# Substitutions in a minibinder against 6-pyruvoyl tetrahydropterin synthase

Target, 6-pyruvoyl tetrahydropterin synthase: MSYVVTKRLGPFSACFRNWRAETHCKFLHGHDIEFTITLEADELNEQGWVIDFGAFKPLREKLNNTFDHKVIVADDDPHRDDITALAGLGVLDAVSMVSVGCEAFAAFAAVEMANILSDRGELGRVRVASVWCYEQHNNAAGFEP

Starting binder, 63 residues: MEIDVKDLTEKQLELVKKYASAYSKYEVKDGKIVFLEPSKDFSGSINPDVFKEFIKQQVKFVK

Co-folded model of the target and the binder:
């Protein structure tokens, strides 16, 4: 049995595409992405919490700086260089990732939360139980081990 | 950086690969995941000790 806390972070306005798609998803388009992070612990801290909710502030800042008003470009996108050339002209702000999509974004957020827990000396007692990334109001992809 | 994966089940290895691929290109070599350089403008970072501890926790969710 464990204690759990959940935090929602977002929305972040991100632009990306699935370049392998045969549908309209192959085009760059805007998304409002939101993350739900669930942490768990078998024991509470001295204040009776899983963790201080202030611990999510660095994660919110990292996700904001990664996704908000950004174009997320897959490393293997055949038009990656064209998109980054537009960034060089100052018409978009690009972030590269090996994989692009809510499944990958959820995995990224989970590892970033682990970094934050470690910086606080709490990785171990506190675990990342799940992260879900919602790309639209009704569409979500999750990462539950 | 390198992470020893020789003792993981196939399902656990797939989980670790999913986390690794969210951060950096990698190779699987001699029972290890070997990370290559991240993309130039990527905003994340991998701390080897943190990633190893995180993976140790995560593989317990999967048999």
């Amino acid at each position: 049995m464990s204690y759990v806390v959940t935090k929602r972070l977002g929305p972040f306005s991100a632009c990306f595409r699935n370049w392998r798609a045969e549908t309209h998803c192959k085009f760059l388009h805007g998304h409002d992405i939101e993350f739900t992070i669930t942490l768990e612990a078998d024991e509470l801290n001295e204040q009776g919490w899983v963790i201080d909710f202030g611990a999510f502030k660095p994660l919110r800042e990292k996700l904001n700086n990664t996704f908000d008003h950004k174009v997320i470009v897959a490393d293997d996108d055949p038009h990656r260089d064209d998109i980054t050339a537009l960034a060089g002209l100052g018409v978009l702000d690009a972030v590269s990732m090996v994989s692009v999509g809510c499944e990958a974004f959820a995995a990224f957020a989970a590892v970033e939360m682990a970094n934050i827990l470690s910086d606080r000396g709490e990785l171990g007692r506190v675990r990342v139980a799940s992260v879900w990334c919602y790309e639209q109001h009704n569409n979500a992809a999750g990462f539950e081990p | 950086m390198e992470i020893d994966v020789k003792d993981l089940t196939e399902k656990q290895l797939e989980l670790v690969k999913k986390y690794a691929s969210a951060y950096s290109k990698y190779e699987v070599k001699d029972g290890k995941i070997v990370f290559l350089e991240p993309s130039k403008d990527f905003s994340g970072s991998i701390n080897p000790d943190v990633f190893k501890e995180f993976i140790k926790q995560q593989v317990k969710f999967v048999k």

The site centred on a helical face of the target running from A107 to S118. Binder helix 1 lay against target A107, F108 and V111, while helix 2 covered V111, A114 and S118 and reached the strand containing R127 and V128. A binder loop between the helices met target K62, D75, R80 and S96. All structures and binding effects described here were computed, and none was measured. Each variant was built on, and compared with, the best design up to that point, termed the current lead.

## F61->R

As a result of F61->R, predicted affinity increased. In binder helix 2, F61 had rested on target P145. Arginine instead formed a salt bridge with target E40 and packed against A129. The new charge pair probably outweighed both the nearby positive charge of target R127 and the loss of the salt bridge between binder D41 and target R80. This variant became the current lead.

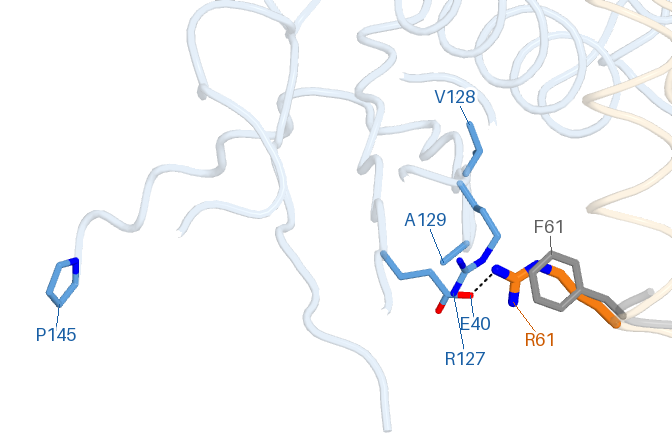
F61->R, with the old side chain in gray, the new one in orange and target residues, including E40, R127, A129 and P145, in blue. These views use one predicted model apiece and draw its polar contacts as dashes; the text follows the consensus of the predictions, so the two can differ.

## Q58->N

The Q58->N variant showed much poorer predicted binding and was discarded. Q58, in binder helix 2, had made a hydrogen bond to the backbone of target V128. Asparagine retains the amide but is one methylene shorter, so it may have fallen short of the strand. The variant could not be placed reliably on the target, leaving its contacts unknown.

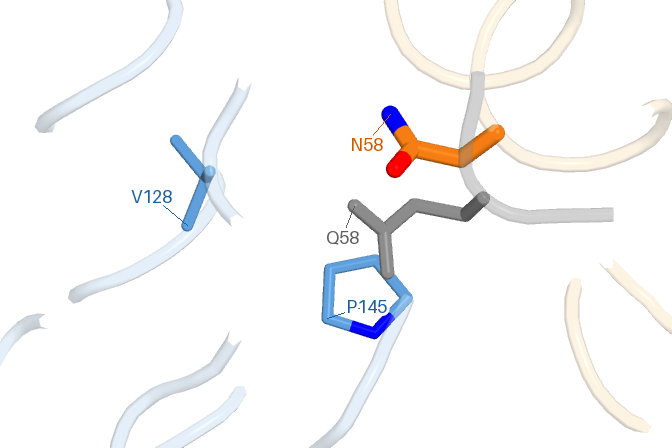
Q58->N beside target V128 and P145.

## Q58->S

When Q58->S was introduced into the current lead, predicted binding declined sharply. Serine can form hydrogen bonds but is shorter still, and again no dependable binding mode emerged. The two results suggested that polarity alone was insufficient and that the length of glutamine was needed to reach the target V128 backbone. Q58 was retained.

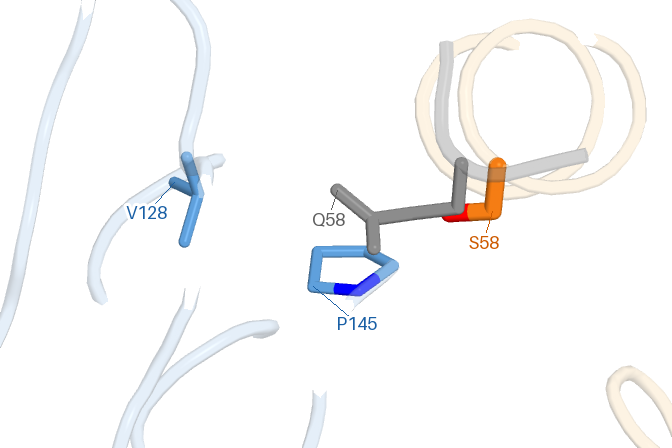
Q58->S near target V128 and P145.

## A22->S

With A22->S, the binder was predicted to bind less strongly. Alanine in binder helix 1 had packed against target A107 and F108, whereas serine touched only A107. A hydroxyl on this nonpolar patch probably gave up water without gaining a hydrogen-bond partner. The current lead kept A22.

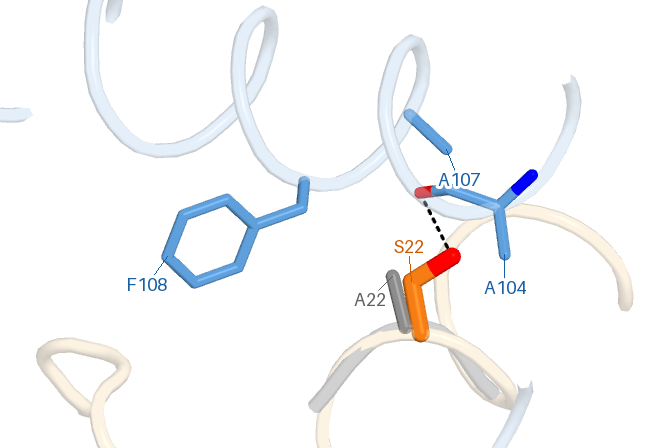
A22->S facing target A104, A107 and F108.

## F51->L + Q57->Y

As a result of F51->L + Q57->Y, predicted affinity fell steeply, and neither substitution was kept. In binder helix 2, F51 had packed on target V111 and Q57 on R127. Leucine offers less surface than phenylalanine, and tyrosine is bulkier and stiffer than glutamine. Either could have disturbed the helix's fit, but the modelled complex was too uncertain to show how.

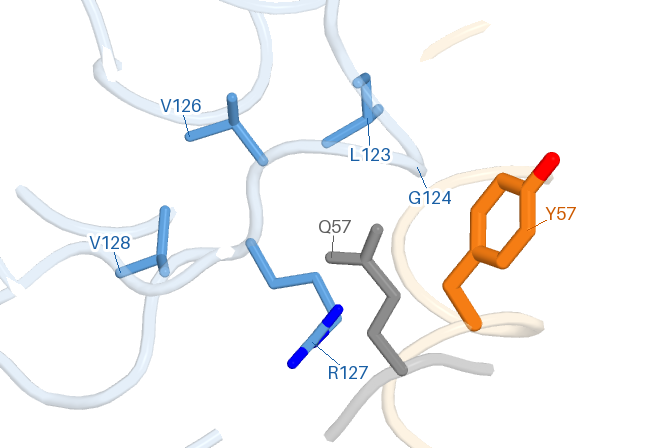
Q57->Y near target L123, R127 and V128.

## F42->L

The F42->L variant showed poorer predicted binding and was not carried forward. Leucine in the binder loop preserved the contact with target F108 and added M97, while binder S39 and D41 gained hydrogen bonds to the target S96 backbone. However, binder S43 lost its hydrogen bond to T66, and binder V50 drew away from A114 and N115. The smaller side chain may have shifted the loop at the expense of contacts elsewhere.

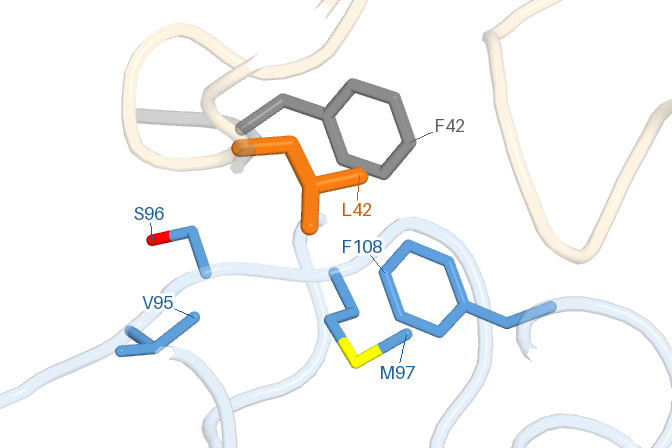
F42->L with target S96, M97 and F108.

## S43->I + V50->H

When S43->I + V50->H was introduced, predicted binding declined severely and the binder's position became uncertain. Binder loop residue S43 had hydrogen bonded to target T66 and, through its backbone, to K62. V50 in helix 2 had fitted against target A114, N115 and S118. Isoleucine removed a hydroxyl, and histidine put a larger ring into a possibly tight space. Their effects could not be separated, and both were dropped.

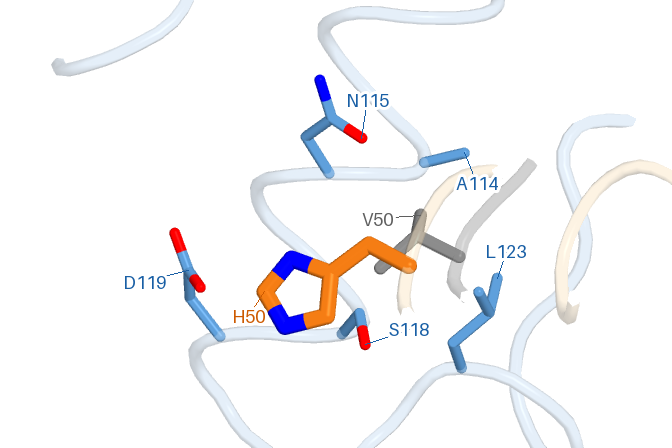
V50->H opposite target A114, N115 and S118.

## Y19->I

Carrying Y19->I, the binder was expected to bind less strongly. Y19 in helix 1 had covered target A107 and V111, but isoleucine contacted F143 instead. Binder A22 also moved from A107 and F108 to A104, suggesting that the aromatic ring had helped to position the helix. Contacts gained by binder K25 with target D75, and by D41 with R80, apparently did not compensate. Y19 was retained.

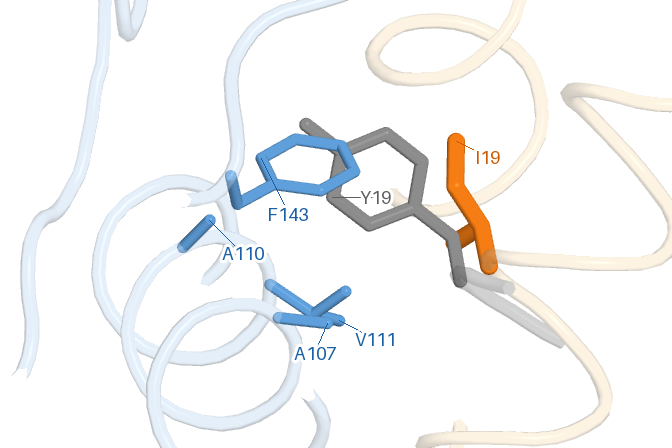
Y19->I among target A107, A110, V111 and F143.

## D41->M + F51->W

As a result of D41->M + F51->W, predicted affinity decreased. Binder D41 had only grazed target V95 and S96 in the current lead, and methionine packed on T66 and V95. Tryptophan, like F51, contacted target V111. Binder S39 gained a hydrogen bond to the S96 backbone, but S43 lost those to K62 and T66. Added nonpolar bulk may have displaced the loop, although neither substitution could be singled out. The pair was discarded.

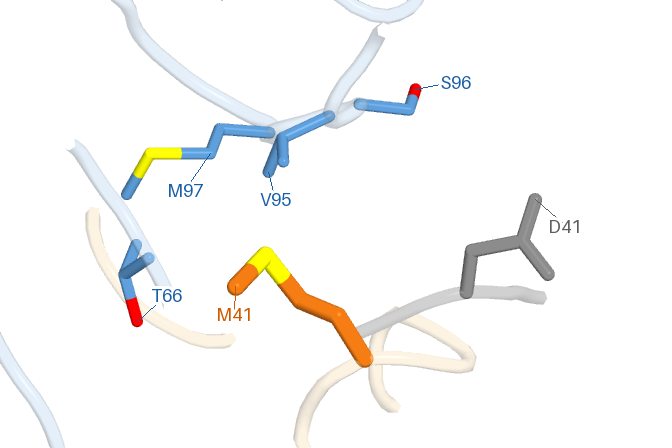
D41->M near target T66, V95 and S96, with the old binder superimposed on the new pose.

## Y23->S + D41->V

The Y23->S + D41->V variant showed weaker predicted binding and was set aside. Y23 in binder helix 1 had packed on target F108 and V111 and hydrogen bonded to E112, whereas serine only brushed V111. Valine at binder position 41 reached target M97, and binder S39 lost its hydrogen bond to D75. Both the missing ring and the altered loop may have contributed.

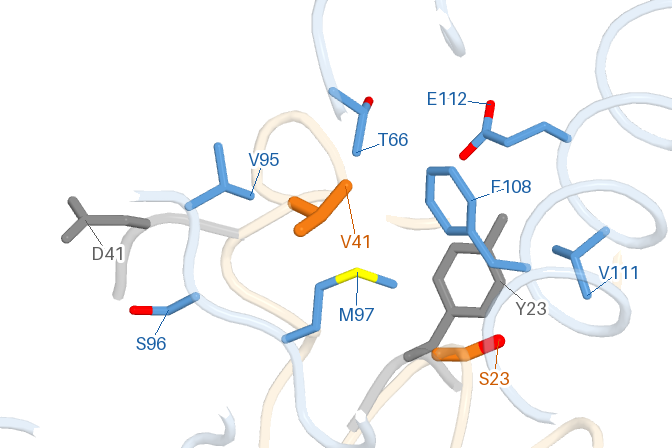
Y23->S + D41->V with target M97, F108, V111 and E112.

## A22->D + F51->L

When A22->D + F51->L was introduced, predicted binding deteriorated greatly, and no credible complex was obtained. Aspartate put a charge where binder A22 had met nonpolar target A107 and F108, so a penalty would be consistent with the serine result. However, F51->L, facing target V111, had also appeared in an earlier large loss and could have been responsible. Neither substitution was kept.

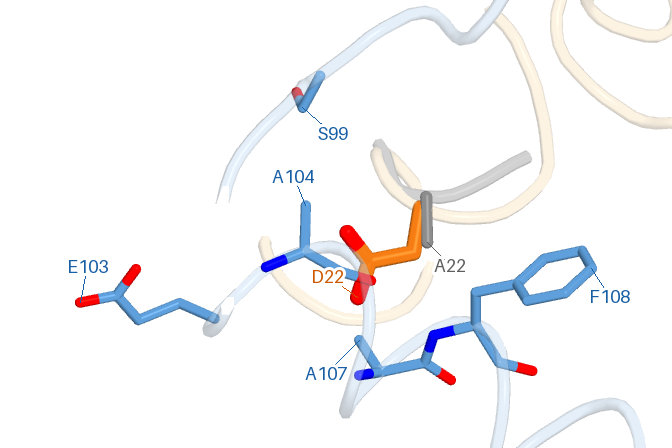
A22->D near target E103, A107 and F108, with the variant superimposed on the earlier design's pose.

## N47->K + V50->T

With N47->K + V50->T, the binder was predicted to bind much more strongly. Binder loop residue N47 had scarcely reached target N115, whereas the longer lysine packed against it and formed a salt bridge with D119. Threonine, close to valine in shape, preserved the packing on target A114, N115 and S118 and added a hydrogen bond to S118. Both suited the polar end of this target helix, though their individual contributions were not established.

Elsewhere, binder K25 met target D75, and binder D41 regained its salt bridge with R80 and paired backbone to backbone with S96. Binder Y23 lost its contacts with F108 and E112. This variant became the current lead, carrying F61->R with it.

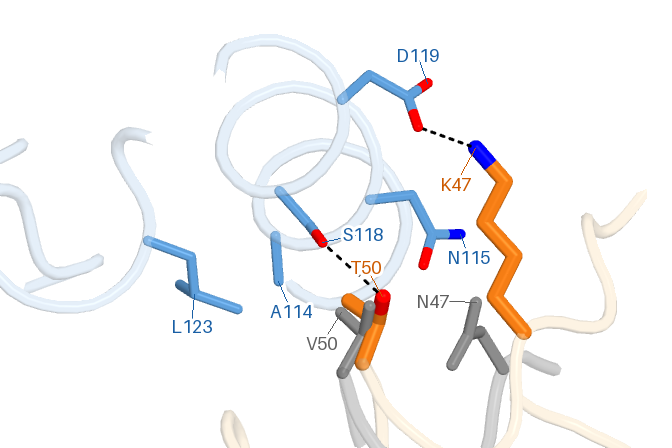
N47->K + V50->T alongside target A114, N115, S118 and D119.

## K18->L

As a result of K18->L, predicted affinity dropped sharply. In the current lead, K18 of binder helix 1 formed a salt bridge with target E103 and packed on A107. Leucine kept A107 and added F143 but could not pair with the glutamate. Binder D41 also lost its backbone pairing with target S96, and S43 left T66. The charge pair probably helped to hold the binder in register, and K18 was retained.

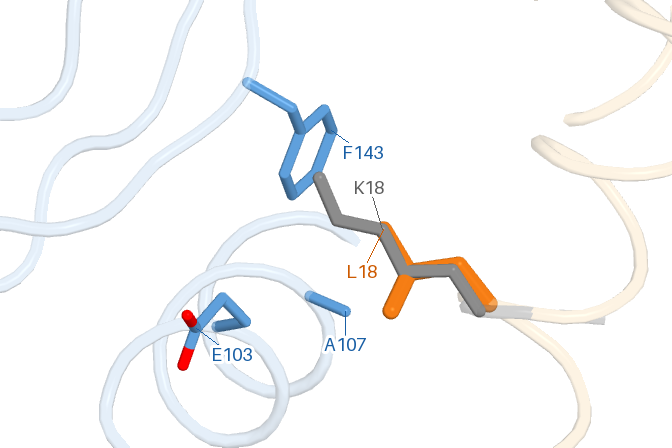
K18->L with target E103, A107 and F143.

## K18->L + F42->V

The K18->L + F42->V variant showed far poorer predicted binding and was discarded. The salt bridge to target E103 was again absent. Valine packed on target M97 and F108, where binder F42 had only skimmed S96. Binder S39 and D41 gained hydrogen bonds to the S96 backbone, but the D41 backbone pairing, its bridge to R80 and the S43 bond to T66 disappeared. Because K18->L alone had caused a large predicted loss, the result showed only that valine did not rescue it.

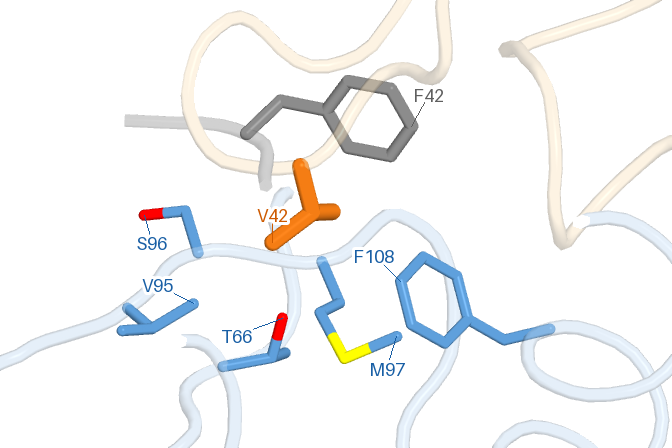
F42->V beside target S96, M97 and F108.

## I46->L

When I46->L was introduced, predicted binding declined, so I46 was kept. Neither side chain at this binder loop position touched the target consistently. Binder D41 lost a hydrogen bond to target S96, while S21 gained a backbone hydrogen bond to S99 and Y23 recovered F108 and E112. These contacts did not clearly explain the decline, which may have reflected packing within the binder.

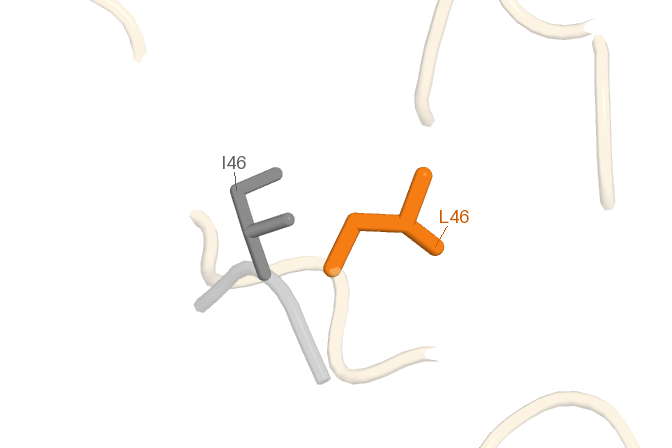
I46->L, with no target residue close enough to be drawn.

## S21->A + D41->H

Given S21->A + D41->H, the binder was expected to bind much less strongly. In helix 1, alanine loosened the contact that S21 had made with target V98. Histidine hydrogen bonded to the target S96 backbone but lacked the R80 salt bridge and the fuller S96 contacts of D41. Binder S43 no longer packed on T66, and S45 lost its hydrogen bonds to E112. Disruption of the loop was a plausible cause, although the substitutions were not tested separately. Both were dropped.

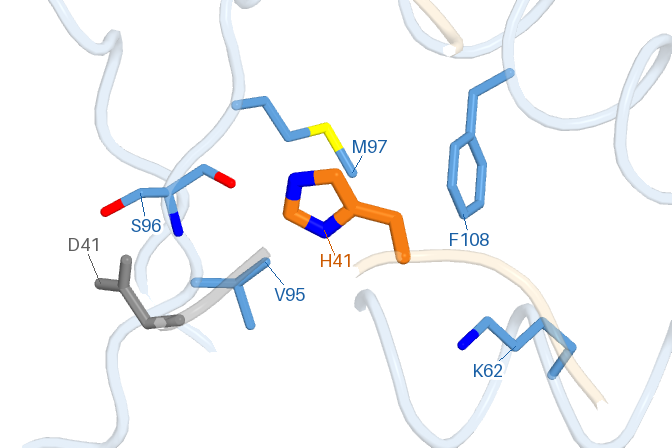
D41->H near target K62, S96 and M97, with the old binder superimposed on the new pose.

## K18->L + S21->A

As a result of K18->L + S21->A, predicted affinity decreased greatly, and the current lead was unchanged. Alanine kept the contact with target V98 this time, while leucine again traded the E103 salt bridge for packing on F143. Binder F42 gained target M97, but K47 and T50 withdrew from N115 and S45 lost a hydrogen bond to E112. K18->L could have accounted for the loss, leaving the effect of S21->A unresolved.

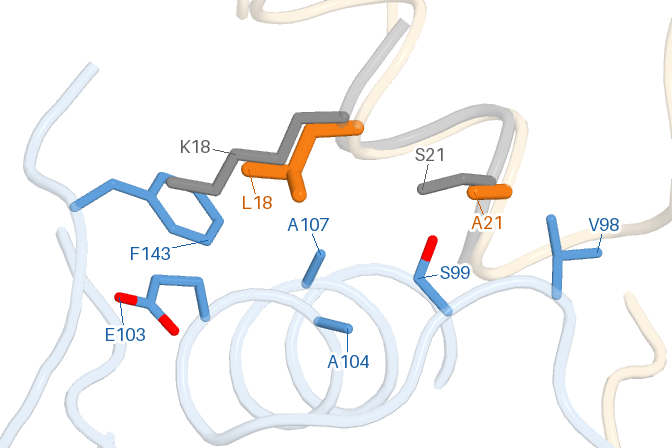
K18->L + S21->A facing target V98, E103, A107 and F143.

## P38->L + F42->V

The P38->L + F42->V variant showed much weaker predicted binding and was not adopted. Binder position 38 made no persistent target contact with either side chain, and valine again packed on target M97 and F108. Binder L15 and K18 gained contacts with target F143, and L15 with P145, while A22 lost A107, K25 lost D75 and D41 lost R80. Removing the rigid proline or the aromatic ring may have reshaped the loop and shifted helix 1.

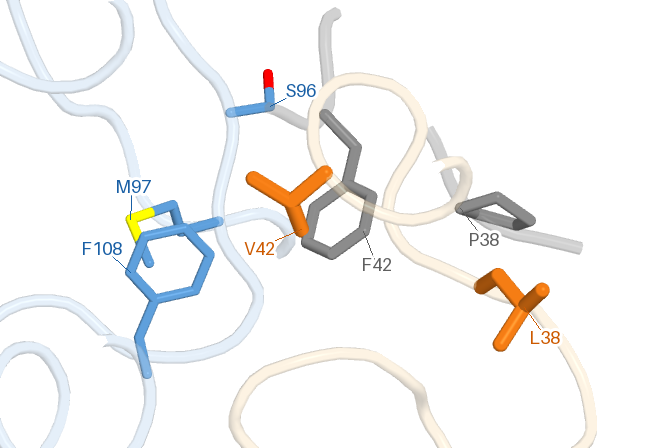
P38->L + F42->V with target S96, M97 and F108.

## Final design and preferences of the target

The best design carried N47->K + V50->T + F61->R. Its interface was modelled with confidence, and its predicted binding was far better than that of the starting binder.

Final sequence: MEIDVKDLTEKQLELVKKYASAYSKYEVKDGKIVFLEPSKDFSGSIKPDTFKEFIKQQVKRVK

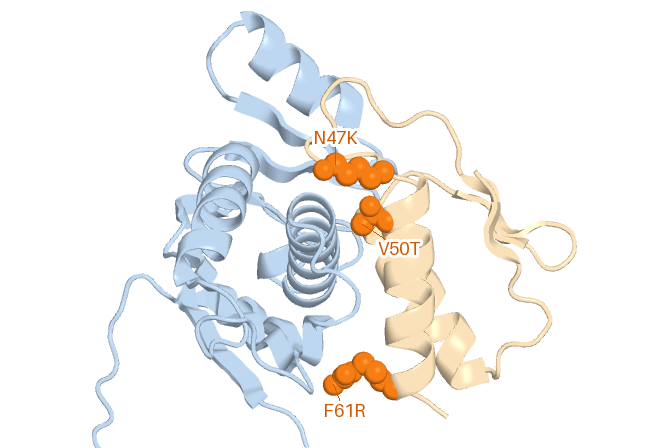
The final complex, with the target in pale blue, the binder in pale orange and the side chains that differ from the start as orange spheres.

The predictions favored a nonpolar centre on target A107, F108, V111 and A114. The binder covered it with an aromatic ring at Y19, a small nonpolar side chain at A22, and phenylalanines at 51 and 54, although F51 was varied only in pairs and F54 never.

Around this centre, the predictions favored polar side chains with the reach and charge to meet a specific partner: binder K18 for target E103, R61 for E40, and Q58 for the V128 backbone. K47 for target D119 and the compact T50 for S118 were favored as a pair. In the binder loop, D41 and S43 supplied polar contacts to target R80, S96, K62 and T66, and every variant replacing either fared worse, though always with a second substitution present.

The predictions argued against shortening Q58, making A22 polar, or exchanging Y19 or K18 for an aliphatic residue. They also favored leaving F42 and I46 intact despite their limited direct contact. Extra nonpolar packing on target M97 or F143 repeatedly came with lost contacts elsewhere and weaker predicted binding.